Interviewer: The target is a response regulator from a Bacteroidota bacterium: MKIMIVDDNAGMREMIRDIACRTSDEVVECSDGGTAVTEFGRFRPDTVLMDIEMKGMDGFTAAGHITNIDPAARIIFVTSHNTSAFRTKAKLLHVTGFVCKDRLSDLLTLLERTPSSTPSSEEERS

The starting nanobody, numbered sequentially along its chain, is: QVQLQESGGGLVQAGGSLRLSCAASGRTDGIRAMAWFRQTPGKEREFVAAIILRSGFTLYADSVKGRLTISRGNAKNTVSLQMNVLKPDDTAVYYCAAFEKIGDTRYLYWGQGTQVTVSS

Co-folded model of the target and the binder:
């Protein structure tokens, strides 16, 4: 799968990559919304994991631009703030999903990635 | 496998402080992150804080931001939770968790928990 991770914090991108991505994935990371819009056209990811609150272009604005480029783009918001206003705005943009950073394991479900059967627990909640 | 041992829980008055510790032992090479969760009876286990061991990046639940601090300990694969300005609402069993990644397989290990009780 081709995955784009957009968050202005390098540590947060590392955590998202560790939880959500497999070694077979092709992953591009962006630190801001403007770069994400530019790289979307070049990279053509299968899924965009997008922070909302970023300096400069925010995630809602970036998602709007990406949807104009490709109306079928799969965008999952990954955010620290789970407000009803943010969820409502995400619904109006018809994005694929909305995940809180304190429940990052929900990304596995949205990426259609069932945890493997192992002798220990398969899911992390950070 | 991985075993987690919590310590530092107890009874404290509101406004007080506690320091929890957790050490991972066994086969620890693949541990990428460690975290604290808490649970009150009848409720789901709730995220408190996490740290990526390699980078030191930390993430906090909004309800504890500014009062609780997760940090790496001096020993390898050890974390602590400094708990300041404690409130009765912080009363819970605190669980240490470790996230291990081996290839594409993800494992989540839990400690036995340590009780924190904050009296009003």
């Amino acid at each position: 799968m081709k995955i784009m991770i957009v968050d202005d914090n390098a540590g947060m991108r590392e955590m998202i990559r560790d939880i959500a991505c497999r070694t077979s994935d092709e992953v591009v990371e962006c630190s801001d919304g403007g770069t994400a819009v530019t790289e979307f056209g070049r990279f053509r990811p299968d899924t965009v994991l997008m922070d909302i609150e970023m300096k400069g272009m925010d995630g809602f604005t970036a998602a709007g631009h990406i949807t104009n480029i490709d109306p079928a783009a799969r965008i999952i918001f990954v955010t620290s703030h789970n407000t009803s206003a943010f969820r409502t705005k995400a619904k109006l943009l018809h994005v694929t999903g909305f995940v809180c950073k304190d429940r990052l394991s929900d990304l596995l479900t949205l990426l259609e990635r069932t945890p493997s059967s192992t002798p220990s627990s398969e899911e992390e909640r950070s | 496998q991985v075993q987690l041992q919590e310590s530092g829980g107890g009874l404290v008055q509101a406004g007080g402080s506690l320091r929890l510790s957790c050490a991972a032992s066994g086969r620890t090479d693949g541990i990428r992150a460690m975290a604290w969760f808490r649970q009150t009876p009848g409720k789901e286990r709730e995220f408190v804080a996490a740290i990526i061991l390699r980078s030191g990046f930390t993430l906090y639940a909004d309800s504890v931001k500014g009062r609780l601090t997760i940090s790496r300990g001096n020993a390898k694969n050890t974390v602590s939770l400094q708990m300041n300005v404690l409130k009765p609402d912080d009363t819970a069993v605190y669980y240490c968790a470790a996230f291990e990644k081996i290839g594409d397989t993800r494992y989540l290990y839990w400690g036995q928990g340590t009780q924190v009780t904050v009296s009003s």

Designer: Every structure and binding outcome here is computed, and none is measured.

Interviewer: With the starting nanobody as the reference, what does I52E+L108I do?

Designer: It scores far below the reference, with no reliable placement on the target. The binder's Ile52, in CDR2, rests against target Glu14 and Met15, so a glutamate there plausibly brings charge repulsion and loses nonpolar packing. Leu108, in CDR3, only grazes the target's tail, but its replacement may contribute too.

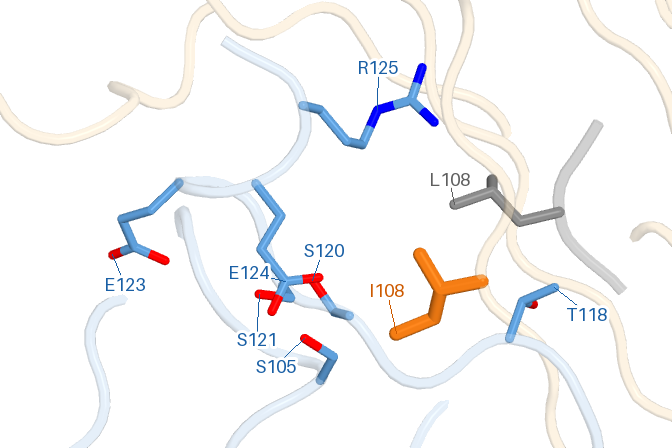
L108I is shown with the old side chain gray, the new one orange, and target residues, including Glu124 and Arg125, blue. Throughout, dashed lines are the polar contacts of just the one model drawn; the text follows the consensus of the predictions, so the two can differ.

Interviewer: How does R54T+R106S fare?

Designer: Predicted binding is reduced. In CDR2, Thr54 cannot keep arginine's salt bridge to target Glu14. In CDR3, Ser106 gives up hydrogen bonds to the target backbone at Asp18, Ile19 and Cys21, and meets Pro115 and Ser116 in the target's tail instead. The binder shifts and gains other tail contacts, which apparently do not compensate.

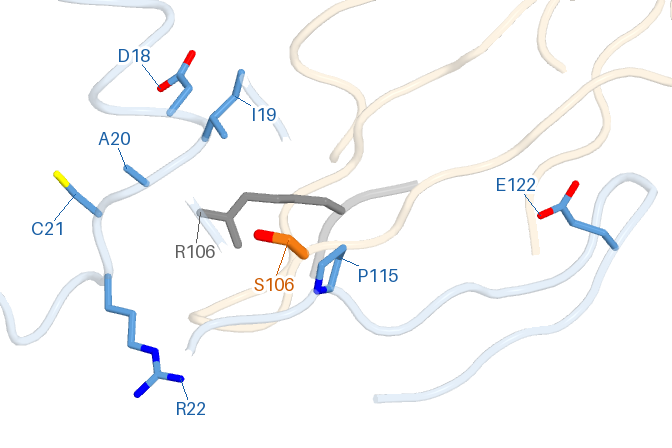
R106S is shown with target residues including Asp18, Ile19, Cys21 and Pro115.

Interviewer: And R54S alone?

Designer: Predicted binding is essentially unchanged, so the reference stays. Target Glu14 loses its salt bridge with binder Arg54 and its hydrogen bond with Ser55. However, binder Arg32 now pairs with it, and binder Lys101 pairs with target Asp18. Other positive side chains seem able to cover for Arg54.

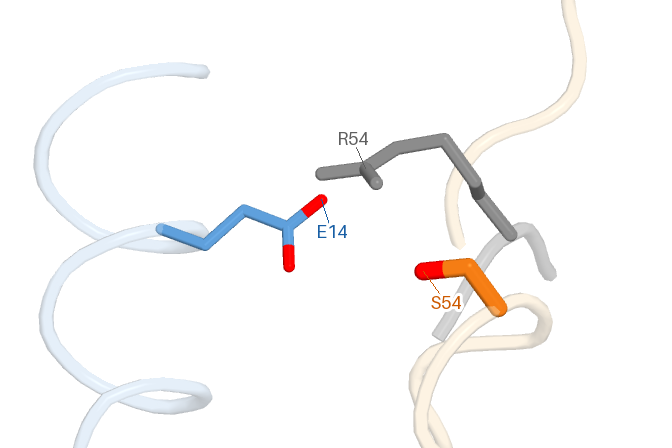
R54S is shown beside target Glu14.

Interviewer: What happens with F57Y+R106I?

Designer: The calculation disfavors it. Phe57, in CDR2, lies across target Asn9, Gly11, Met12 and Met15, while the more polar tyrosine keeps only Asn9 and Met12 in a shifted pose. Binder Ile106 still touches target Ile19, but its side chain cannot donate arginine's hydrogen bonds. Either loss could be responsible.

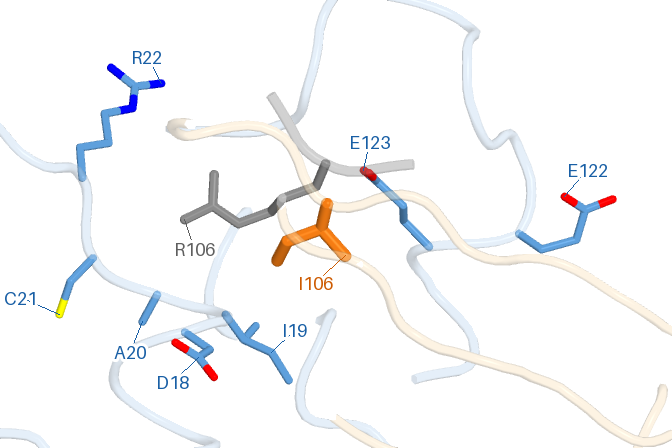
R106I is shown with target residues including Asp18, Ile19 and Cys21.

Interviewer: What about L59M+D104L?

Designer: Predicted binding is greatly reduced, and no dependable complex emerges. In the reference, Leu59 of CDR2 leans on target Lys101, while Asp104 of CDR3 sits against target Arg22 and hydrogen-bonds to Thr23. Leucine probably suits that polar loop poorly, although this trial cannot separate the two replacements.

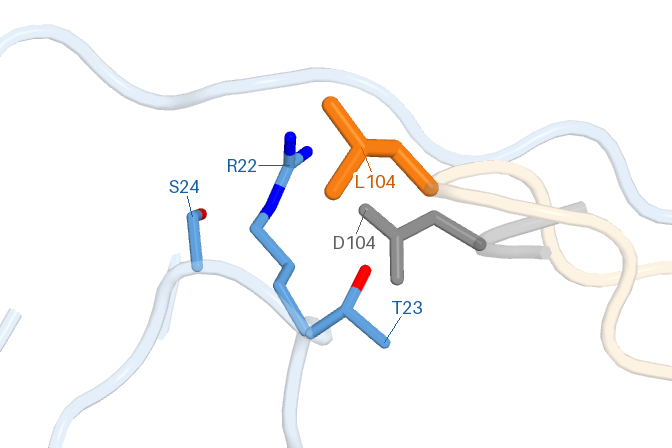
D104L is shown with target Arg22, Thr23 and Ser24.

Interviewer: How does I102V compare?

Designer: It scores about level with the reference and is not kept. Neither side chain at this CDR3 position makes lasting contact with the target, so removing a methyl group plausibly matters little, even though the pose moves.

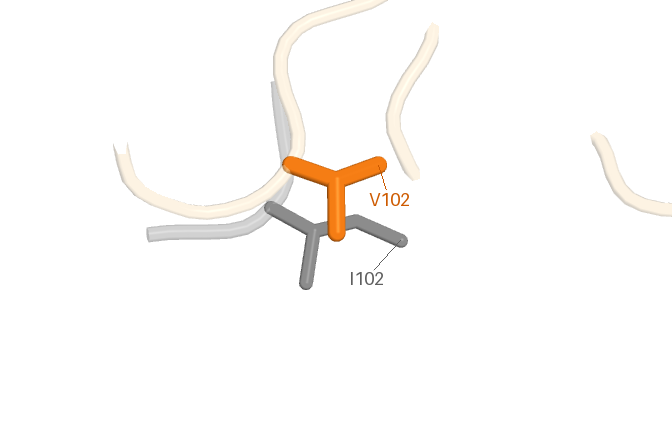
I102V is shown with no target residue near enough to draw.

Interviewer: And Y107F?

Designer: The calculation has no real preference, and the reference stands. Binder Tyr107, in CDR3, has no consistent partner, and phenylalanine merely brushes target Glu123 and Arg125 as the pose shifts. The hydroxyl appears dispensable.

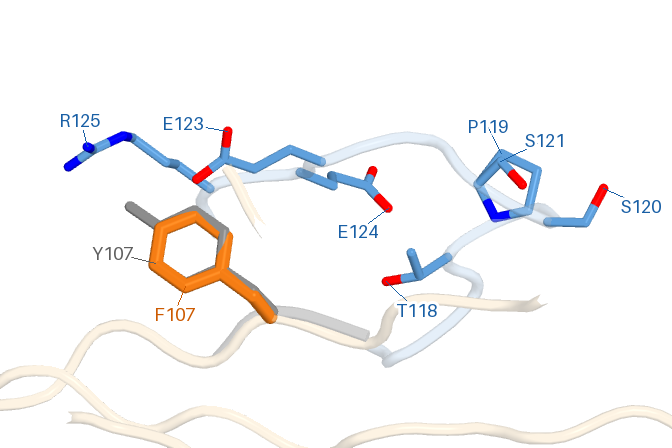
Y107F is shown with target residues including Glu123 and Arg125.

Interviewer: What does K101S do?

Designer: It is strongly disfavored. The binder's Lys101 reaches from CDR3 to hydrogen-bond with the target backbone at Asp18 and Cys21, where a helix ends. Exposed carbonyl oxygens at a helix end suit a positive amino group. Serine is uncharged and probably too short, and this replacement alone leaves the prediction without a convincing pose.

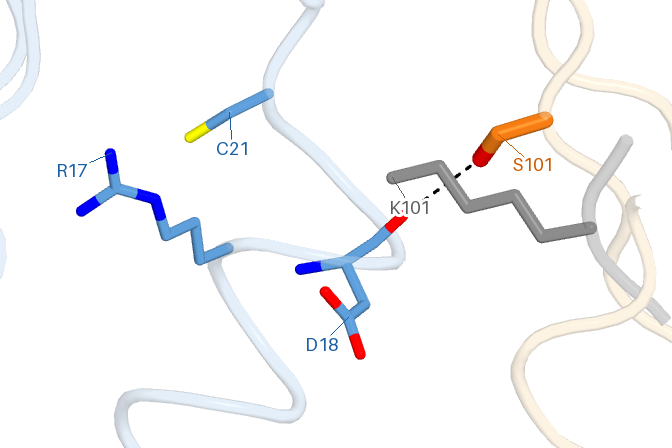
K101S is shown with target Arg17, Asp18 and Cys21.

Interviewer: How about D104A+Y107T?

Designer: That pair scores far below the reference, and its docking is uncertain. Alanine removes the carboxylate of binder Asp104, a hydrogen-bonding partner of target Thr23, which is the more visible explanation. Binder Tyr107 has no stable contact to lose, but exchanging its ring for threonine could alter the shape of CDR3.

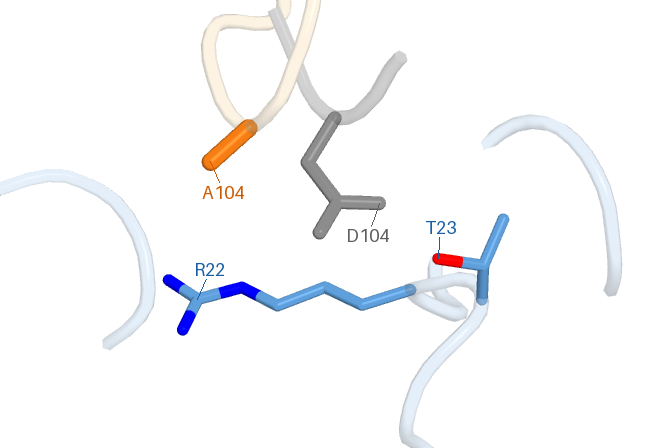
D104A is shown with target Arg22 and Thr23.

Interviewer: What comes of F99Y+L108I?

Designer: Predicted binding is sharply reduced, with no trustworthy pose. Phe99, in CDR3, lies against target Asp18 and Glu124, and tyrosine adds a hydroxyl that needs room and a partner. Isoleucine at binder position 108 brings branching closer to the backbone. Either change, or their combination, might unsettle the loop.

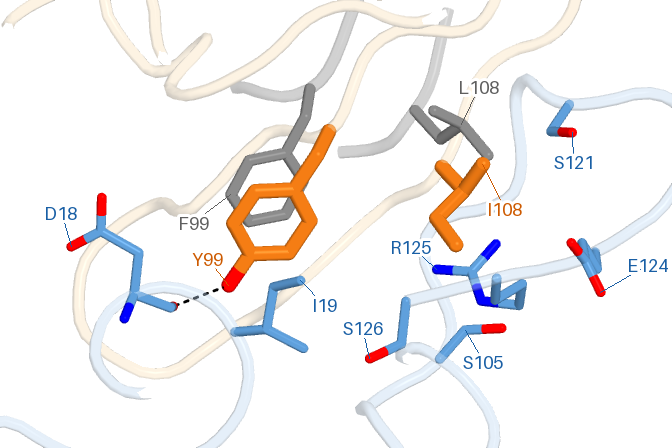
F99Y+L108I is shown with target residues including Asp18, Ile19, Glu124 and Arg125.

Interviewer: And L108A by itself?

Designer: It scores below the reference, again without a well-defined complex. Binder Leu108 only skims target Glu124 and Arg125, so the contacts do not explain this. Leucine may instead support the conformation of CDR3.

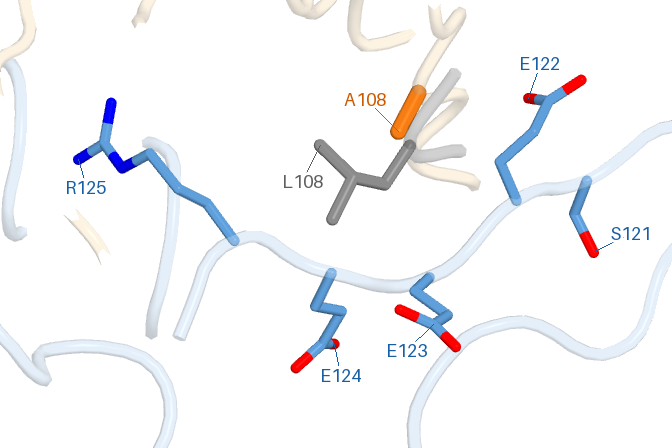
L108A is shown with target residues Ser121 through Arg125.

Interviewer: Where does R106W+Y107S land?

Designer: Far below the reference, and the binder finds no clear position. Tryptophan is bulky, neutral and unlikely to reproduce the hydrogen bonds from binder Arg106 to the target backbone at Asp18, Ile19 and Cys21. Arginine seems useful despite the nearby positive charge of target Arg22, though losing the ring at binder position 107 may also matter.

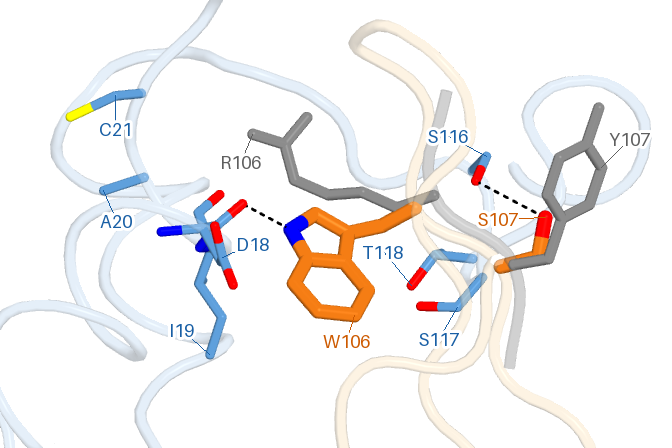
R106W+Y107S is shown with target residues including Asp18, Ile19, Cys21 and Ser116.

Interviewer: What about F57P+Y109M?

Designer: It is disfavored. The pose moves, and binder Pro57 touches only target Gly11, where phenylalanine also covers Asn9, Met12 and Met15. Proline may constrain the CDR2 backbone too. Position 109, in CDR3, has no persistent contact before or after, so losing Phe57 is the likelier cause.

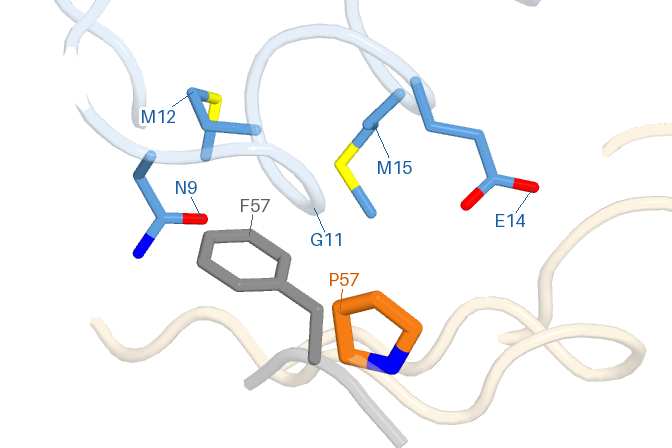
F57P is shown with target Asn9, Gly11, Met12, Glu14 and Met15.

Interviewer: What does I52V do?

Designer: Predicted binding is improved, and this becomes the reference. Binder Val52 keeps isoleucine's contacts with target Glu14 and Met15. The pose adjusts so that binder Ala50 and Leu59 also reach Met15, and binder Arg32 presses against target Asp18. The smaller side chain may let CDR2 settle more snugly on the helix. That apparently outweighs the contacts lost between binder Phe99 and target Asp18, and between binder Asp104 and target Thr23.

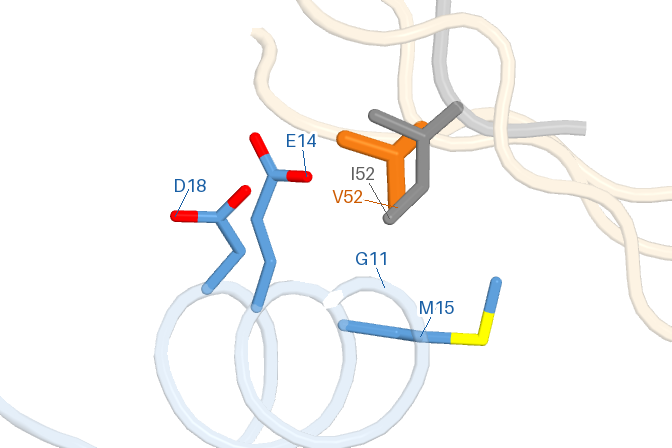
I52V is shown with target Gly11, Glu14, Met15 and Asp18.

Interviewer: On that background, how does I102V+Y107D fare?

Designer: It scores above the reference, and both replacements are carried forward. Binder position 102 still has no regular partner. After I52V, binder Tyr107 touches and hydrogen-bonds to target Glu123, and aspartate gives that up without a steady substitute, so the contacts do not account for the gain. The earlier neutral result for I102V points toward Asp107, but it comes from a different background.

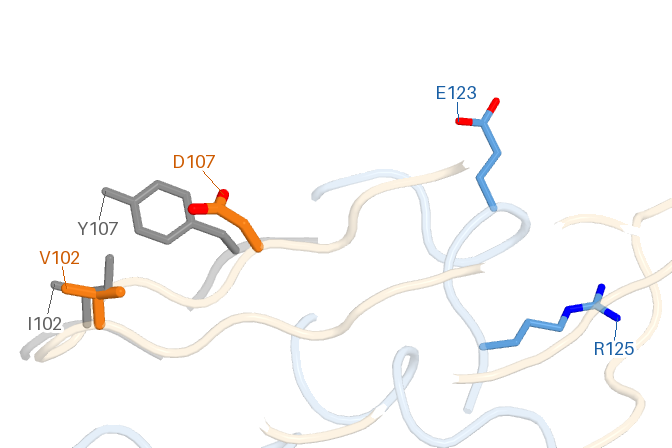
I102V+Y107D is shown with target Glu123 and Arg125.

Interviewer: And V52F?

Designer: The calculation strongly disfavors it, so valine stays. Binder Phe52 keeps target Met15 but loses Glu14, and the pose changes. Binder Leu59 leaves target Met12, and binder Lys101 loses its hydrogen bonds to the target backbone at Arg17 and Cys21. The Phe99 and Asp104 contacts lost with I52V return without rescuing it. With valine ahead of both isoleucine and phenylalanine, space here looks limited.

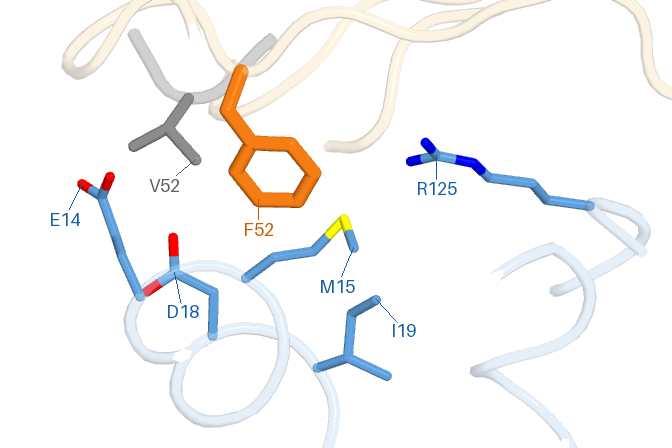
V52F is shown with target residues including Glu14, Met15 and Asp18.

Interviewer: What happens with A33V+F99Y?

Designer: It is favored and becomes the reference. In CDR1, Ala33 has no sustained contact, whereas valine reaches target Met15 and Ile19, plausibly filling a nonpolar gap. Binder Tyr99 keeps the contact that phenylalanine now has with target Ile19, and trades target Arg125 for Ser105. The salt bridge from binder Arg54 to target Glu14 disappears. Neither replacement can take sole credit, but Tyr99 is evidently tolerated here, in contrast to its earlier pairing with L108I.

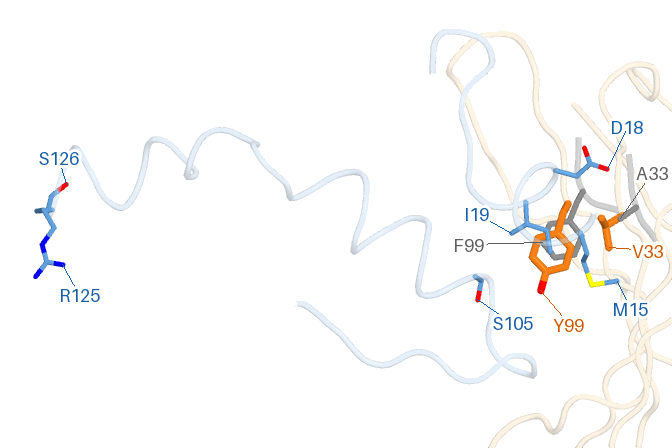
A33V+F99Y is shown with target residues including Met15, Ile19 and Ser105.

Interviewer: Which design is best overall?

Designer: The one carrying A33V+I52V+F99Y+I102V+Y107D, which scores far above the start and has a confidently predicted interface. Its sequence is: QVQLQESGGGLVQAGGSLRLSCAASGRTDGIRVMAWFRQTPGKEREFVAAIVLRSGFTLYADSVKGRLTISRGNAKNTVSLQMNVLKPDDTAVYYCAAYEKVGDTRDLYWGQGTQVTVSS

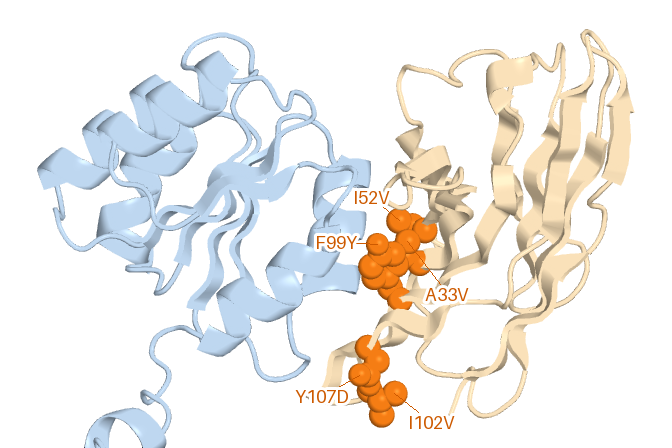
The whole final complex is shown with the target pale blue, the binder pale orange, and side chains that differ from the start as orange spheres.

Interviewer: What does this target want from a binder?

Designer: The predictions favor a closely fitted nonpolar surface over target Met12, Met15 and Ile19. The binder supplies small side chains at Val33, Ala50 and Val52, flanked by Leu59 and the aromatic rings of Phe57 and Tyr99. Along the same helix, binder Arg32 forms a salt bridge with target Asp18, and binder Ser55 hydrogen-bonds to target Glu14, while the Arg54 salt bridge appears optional.

Where that helix ends, they favor long, positive hydrogen-bond donors. Binder Lys101 reaches the target backbone at Arg17 and Cys21, and binder Arg106 reaches it at Ala20 while pairing with target Glu112. Binder Gly103 and Asp104 add hydrogen bonds to target Thr23 and Ser24. From the framework, Glu44 and Phe47 meet target Arg103 and Asp102, though no trial tests them.

The predictions argue most directly against a bulky ring at binder position 52 and against shortening Lys101 or Leu108. Paired replacements also suggest avoiding a negative charge at position 52 and keeping Phe57, Asp104 and Arg106. Extra contact with the target's tail brings no evident predicted benefit.